# A helical minibinder for GrpE from Lewinellaceae

The only tryptophan in this GrpE protein from Lewinellaceae lies in a largely helical patch, among nonpolar side chains and a few charged ones. That patch is the site addressed by a 63-residue, two-helix minibinder. Every structure and outcome described here comes from computational prediction, not measurement.

Target sequence: MAKKNSNEPIVDDELLEQSGAEPEENTVADPVEEELIEQQEQGEPENESAFTQKIADLEDRNLRLRAEFENFKRRSNREKLDLIETAGKKTMLALLPVLDDFDRAKQQALSDEGTAKVWESGIGLIVKKLLTSLEAQGLRPMDSTGKDFDADFHEAVTEIPNPEMSGKVVDTIERGYTLNGKIIRHAKVVVGK

Starting binder: MSESEEENERYREFLKMLKEAIDRLYQAVKEMFKNGDLSEEEFKVYMKAIAKLRKKLKKLEKQ

Predicted structure:
């Protein structure tokens, strides 16, 4: 048990080793001082009890500071992620009309065997590489035609009589996209009724 | 109109649609860079892809 030691002011160390500076007698050799005993105006605890309470207070403060720091870190990281996500969304939204133009060009190319071969072996490969690069960044095209209509993913712009495809997407007028699992554009579709 | 003329017409329409799509990509990339929405590295990547598309289209137009 400690000797009384014990709660020494020996904290030791700094006391003597920092005396390299000009002598400032009043440094820490103060009073931290047990003479507080003499100045107490009420029945305060002895030195050990006061030290025990100070240690408990410091530990509590340390815990709160750690919690505050972790909350700050979490909030700061969330703000950084939100900024990155917003910038990526703006970039992808600006590219969607371009992808729509390539979709139309592809449909035109595939309507004729000659142009289909040109698409498949040339420009279409470059467009596919572009799309693959965008998909690596989290962009995903929707495959809507033939699926059941789902208002979470699709916007019905009109309905046509088609009993075989009642409640299903008959045609996709504008392709929908997601970015990192979040919808950034609903597909505009024709629904069968 | 003969079948050969109709095939040439569809081919020219196809090339026109490709040119318009490539030009739209170019304008979008320029605007995003001008507005600070792209880094210099991202801009260079897109401009390189556009140059490849334009080179390929130019070859197709000579046929």
């Amino acid at each position: 048990m400690a000797k009384k030691n014990s709660n020494e002011p020996i904290v030791d160390d700094e006391l003597l080793e920092q005396s390299g500076a000009e002598p400032e007698e009043n440094t820490v050799a103060d009073p931290v001082e047990e003479e507080l005993i003499e100045q107490q105006e009420q029945g305060e605890p002895e030195n050990e009890s006061a030290f025990t309470q100070k240690i408990a207070d410091l530990e509590d403060r340390n815990l709160r500071l750690r919690a505050e720091f972790e909350n700050f870190k979490r909030r700061s990281n969330r703000e950084k992620l939100d900024l990155i996500e917003t910038a990526g969304k703006k970039t992808m939204l600006a590219l969607l009309p371009v992808l729509d133009d390539f979709d139309r060009a592809k449909q035109q190319a595939l309507s004729d065997e000659g142009t289909a071969k040109v698409w498949e072996s040339g420009i279409g490969l470059i467009v596919k590489k572009l799309l693959t690069s965008l998909e690596a960044q989290g962009l995903r095209p929707m495959d809507s035609t033939g699926k059941d209509f789902d208002a979470d993913f699709h916007e019905a712009v009109t309905e046509i009589p088609n009993p075989e495809m009642s409640g299903k997407v008959v045609d996709t007028i504008e392709r929908g996209y997601t970015l990192n699992g979040k919808i950034i554009r609903h597909a505009k579709v024709v629904v069968g009724k | 109109m003969s079948e050969s003329e109709e095939e040439n017409e569809r081919y020219r329409e196809f090339l026109k649609m490709l040119k318009e799509a490539i030009d739209r990509l170019y304008q979008a990339v320029k605007e995003m860079f001008k507005n600070g929405d792209l880094s210099e590295e991202e801009f260079k990547v897109y401009m390189k892809a556009i140059a490849k598309l334009r080179k390929k289209l130019k070859k197709l137009e000579k046929q």

Each variant is compared with the baseline, the best design so far. Replacements are always in the binder, and target residues are marked as such.

## A21W and L60M

The modelled interface with A21W and L60M is far worse than the baseline's. A21, in helix 1, lies against target D101 and F102, while L60, in helix 2, meets target V118. Tryptophan may be too bulky for the alanine's place, but the variant has no reliable pose to confirm this.

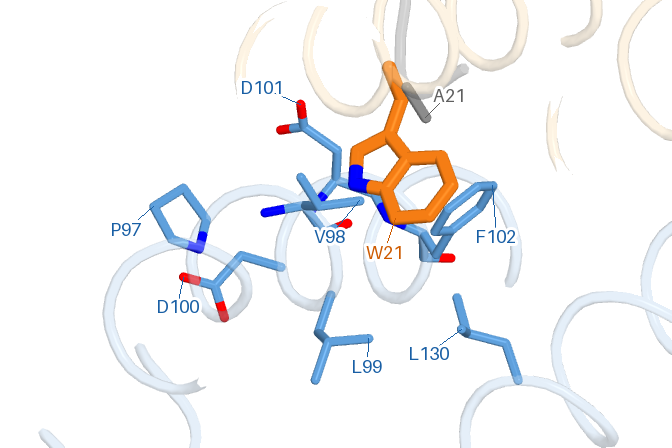
A21W, overlaid on the earlier design's pose near target D101 and F102, with the old side chain gray, the new one orange and target residues blue. Only one of the repeated predictions is pictured each time, with dashes for its possible hydrogen bonds; some don't hold up in repeat predictions, and the text doesn't count them.

## E13T and R24V

Carrying E13T and R24V, the binder is predicted to underperform the baseline. E13 only grazes target Q108, whereas R24 rests on target V98 and forms a salt bridge with target D101. Valine cannot keep that charge pair, a plausible cost, though the new pose is uncertain.

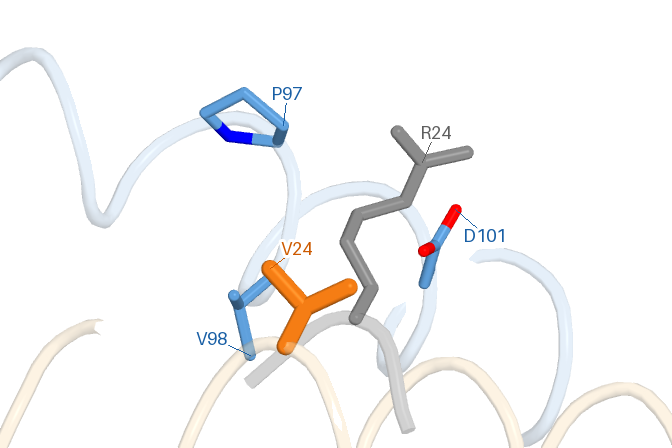
R24V with target P97, V98 and D101.

## Y11W, M17D and L18V

Modelling of Y11W, M17D and L18V gives severely impaired binding. The original residues cover target T115 (Y11), target R104, A105 and Q108 (M17), and target W119 and I123 (L18). Aspartate puts charge into a packing position and valine shortens the reach, but without a trustworthy pose neither can be blamed.

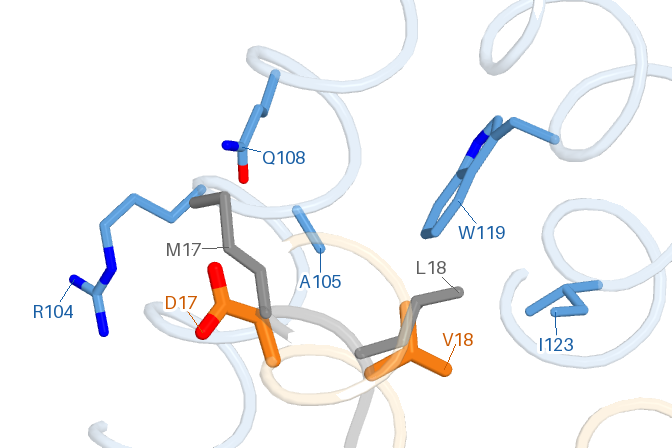
L18V and M17D with target R104, A105, Q108, W119 and I123.

## A21I, E42I and A49H

With A21I, E42I and A49H installed, the design is expected to be a superior binder. I21 keeps the alanine's partners, target D101 and F102, and offers them more nonpolar surface. Two helix 2 positions that lacked steady contacts now reach the target: H49 lies on K129 and L130, and I42 brushes Q137. The broader coverage may outweigh lost packing on target W119 and R104. All three replacements enter the baseline.

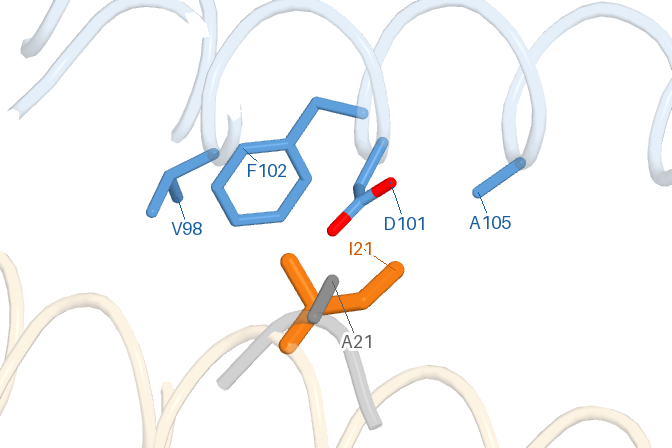
A21I with target V98, D101, F102 and A105.

## Y11L and H49P

With Y11L and H49P, binding is expected to fall steeply. In the baseline, Y11 contacts target V118, and H49 contacts target K129 and L130. Proline lacks a backbone amide hydrogen and could disrupt helix 2, although the model cannot place this variant with confidence.

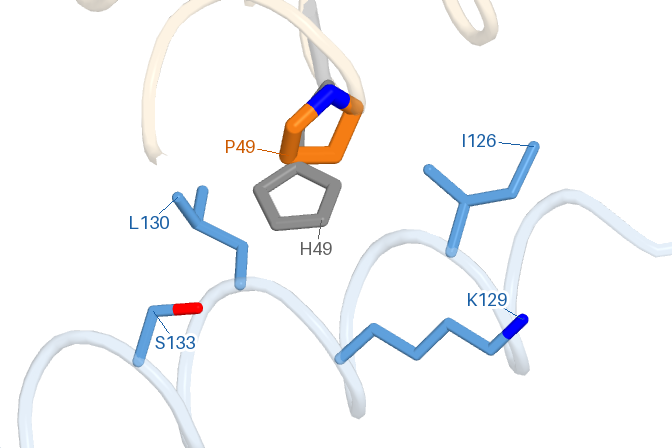
H49P with target I126, K129, L130 and S133.

## Y11R and L38I

Y11R with L38I is predicted to enhance affinity greatly. R11 lies on target V118 as the tyrosine did, and loop residue 38 still only skims target T91. Elsewhere, K56 gains contact with target S121 and I126, and L60 with target I123. Helix 2 may be seated better, but the edited residues' own contacts do not explain the gain. Both replacements are kept.

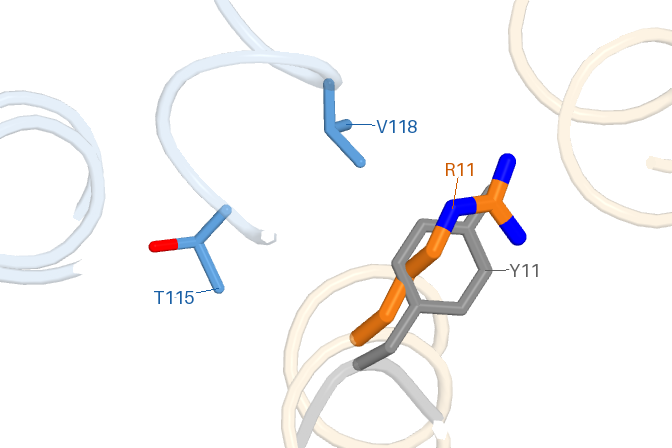
Y11R with target T115 and V118.

## A28T and K52Q

The interface with A28T and K52Q is likely better than the baseline's, by prediction. A28 scarcely reaches target L95, while the larger T28 settles against target A94, possibly filling a small gap. Position 52 stays on target I126 and sheds a positive charge near target K129, which may also help. K56 loses contact with target I126. The pair joins the baseline.

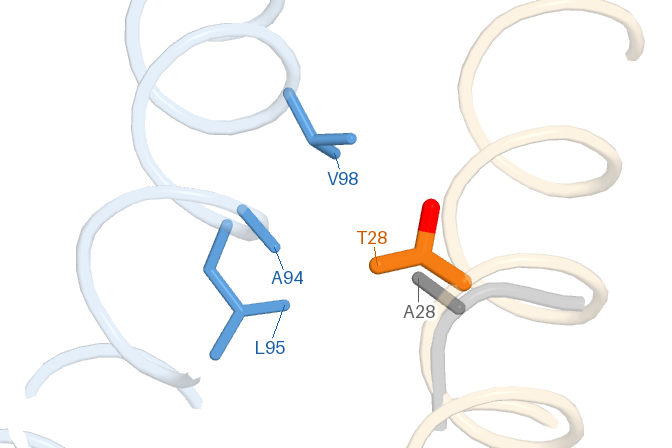
A28T with target A94, L95 and V98.

## N8R and Q52E

The N8R and Q52E variant roughly matches the baseline in predicted binding. Position 8 has no lasting target contact before or after. E52 rests on target I126 just as the similarly shaped glutamine does, and forms no salt bridge with target K129. The baseline is unchanged.

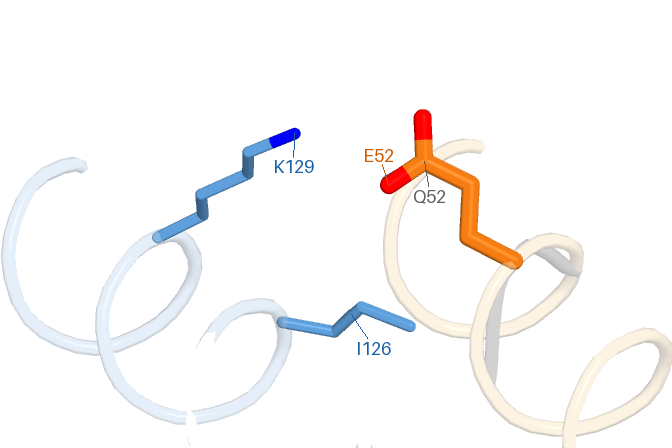
Q52E with target I126 and K129.

## R11K, F14Y and R24Q

The model returns much weaker binding for R11K, F14Y and R24Q. K11 still meets target V118. Y14 keeps the phenylalanine's contacts with target A105, A109, T115 and V118, and adds a hydrogen bond to the A105 backbone. Q24, however, gives up the salt bridge to target D101 and only grazes target V98. That is the clearest loss, though the three effects cannot be separated.

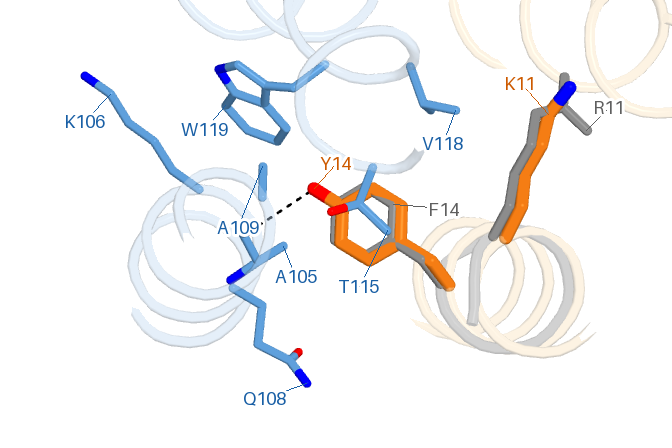
F14Y and R11K with target A105, Q108, A109, T115, V118 and W119.

## F14L and L18I

With F14L and L18I in place, the design is predicted to be an inferior binder. L14 keeps target A109, T115 and V118 but no longer reaches target A105, while I18 retains the leucine's contact with target I123. Leucine may fill this hollow less completely than a flat ring. New contacts elsewhere, including a salt bridge from D37 to target K90, do not compensate.

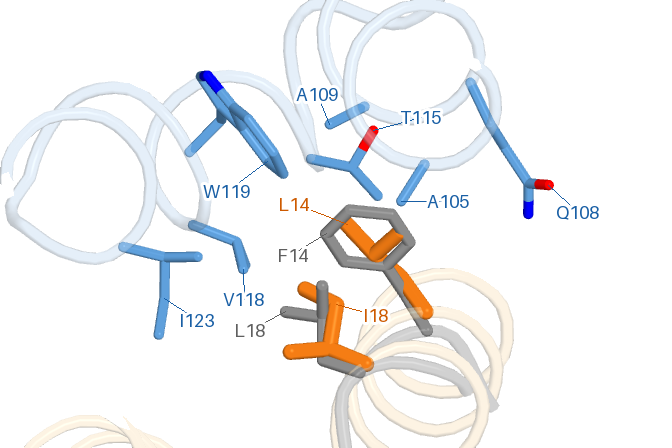
F14L and L18I with target A105, A109, T115, V118 and I123.

## H49P and K56E

Binding is expected to drop sharply with H49P and K56E. In the current baseline, H49 hydrogen-bonds to target S133 and lies on target K129 and L130; proline keeps only L130. K56 donates a hydrogen bond to the backbone of target S121, which glutamate cannot do, and E56 instead lies on target G122, I123 and I126. Helix 2 thus loses two polar links and may also be distorted.

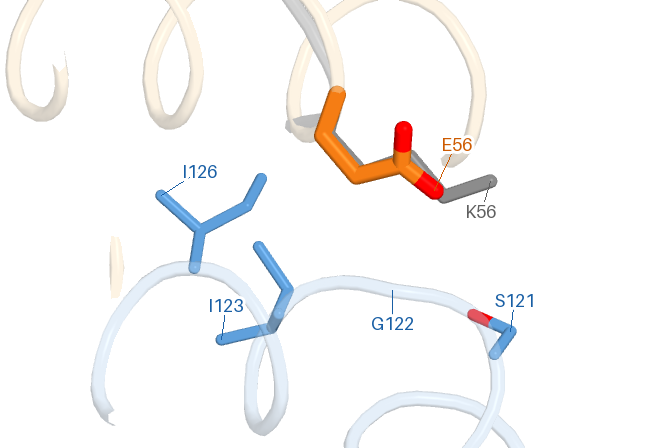
K56E with target S121, G122, I123 and I126.

## R24N and K56L

R24N with K56L is predicted to reduce affinity markedly. The short, neutral N24 loses the salt bridge to target D101 and finds no stable partner. L56 contacts target G122, I123 and I126 but cannot hydrogen-bond to the target S121 backbone. Nonpolar packing appears a poor exchange for these two polar links.

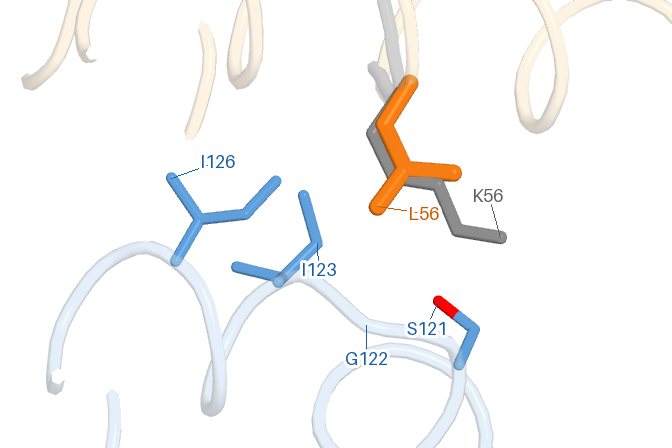
K56L with target S121, G122, I123 and I126.

## I21P and I42R

The computed interface for I21P and I42R is far poorer than the baseline's. P21 still meets target D101 and F102, and R42 still meets target Q137, so the contacts do not account for the drop. A proline in the middle of helix 1 may strain the backbone that carries much of the interface.

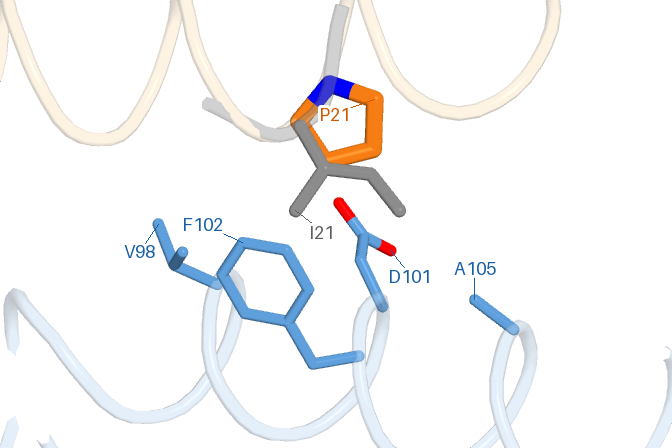
I21P with target V98, D101, F102 and A105.

## R24E and Q52E

Bearing R24E and Q52E, the binder falls far short of the baseline in predicted binding. No dependable pose emerges. Q52E, at the position facing target I126, was tolerated alongside N8R, so suspicion falls on R24E. It would replace attraction to target D101 with repulsion between two acids.

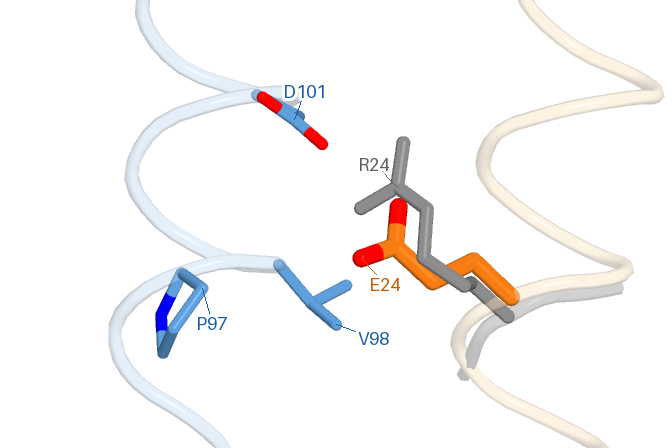
R24E with target P97, V98 and D101.

## R11Y and Q52W

Modelled binding with R11Y and Q52W is heavily impaired. Position 11 still contacts target V118 and position 52 target I126, which leaves the loss unexplained. The result agrees with the earlier gain when arginine replaced tyrosine, but the bulky W52 could also be responsible.

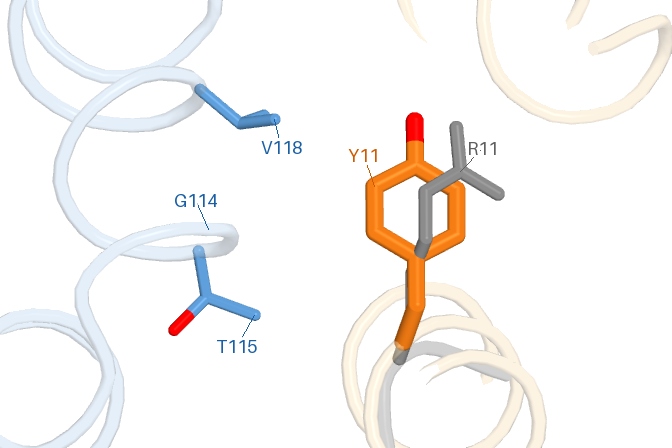
R11Y with target G114, T115 and V118.

## F14W and L53F

F14W and L53F are expected to make a much inferior binder. W14 hydrogen-bonds to the target A105 backbone and reaches target Q108 and W119, while F53 adds target F102 to the leucine's partners, target I123 and I126. Meanwhile R11 and L15 lose target V118, and Q52 loses target I126. The larger rings may lever their neighbors off the surface.

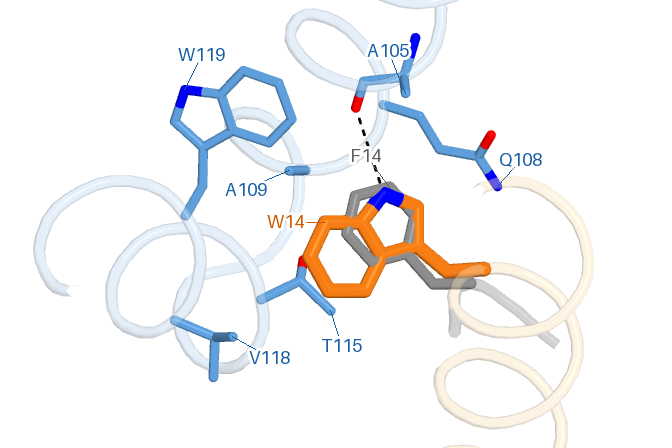
F14W with target A105, Q108, A109, T115, V118 and W119.

## L25V and L60Y

With L25V and L60Y, predicted binding decreases greatly. L25 spans target V98 and L130; the shorter valine keeps V98 but trades L130 for target F102. Y60 leaves target I123 for target V118 and S121. Both leucines seem to fit their nonpolar partners better than these replacements do, though either change could dominate.

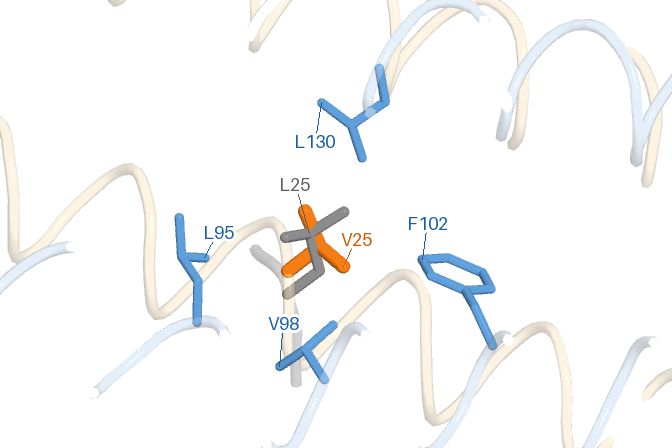
L25V with target L95, V98, F102 and L130.

## The best design

The best design overall carries Y11R, A21I, A28T, L38I, E42I, A49H and K52Q. It is predicted to bind far better than the starting binder, with a confidently modelled interface.

Final sequence: MSESEEENERRREFLKMLKEIIDRLYQTVKEMFKNGDISEEIFKVYMKHIAQLRKKLKKLEKQ

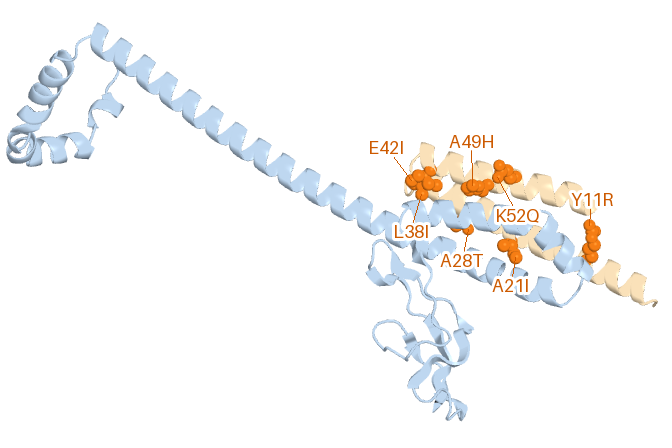
The whole final complex, with the target pale blue, the binder pale orange and side chains that differ from the start as orange spheres.

## What this target wants

The predictions favor a closely fitted nonpolar core. On helix 1, F14 covers target A105, A109, T115 and V118, L18 meets target I123, I21 meets target F102, L25 spans target V98 and L130, and T28 rests on target A94. On helix 2, L53 and L60 share target I123.

Around that core, the models favor long basic side chains: R24 paired with target D101, R11 over target V118, and K56 donating to the target S121 backbone. H49 suits target K129, L130 and S133, while position 52 accepts glutamine or glutamate.

The predictions disfavor proline within either helix, removing the positive charge at 24 or 56, larger aromatic residues at 14, 21, 52, 53 or 60, and smaller side chains at 14 or 25. Because replacements always came in groups, these preferences are inferences, best supported at position 24, where every departure from arginine accompanies weaker predicted binding.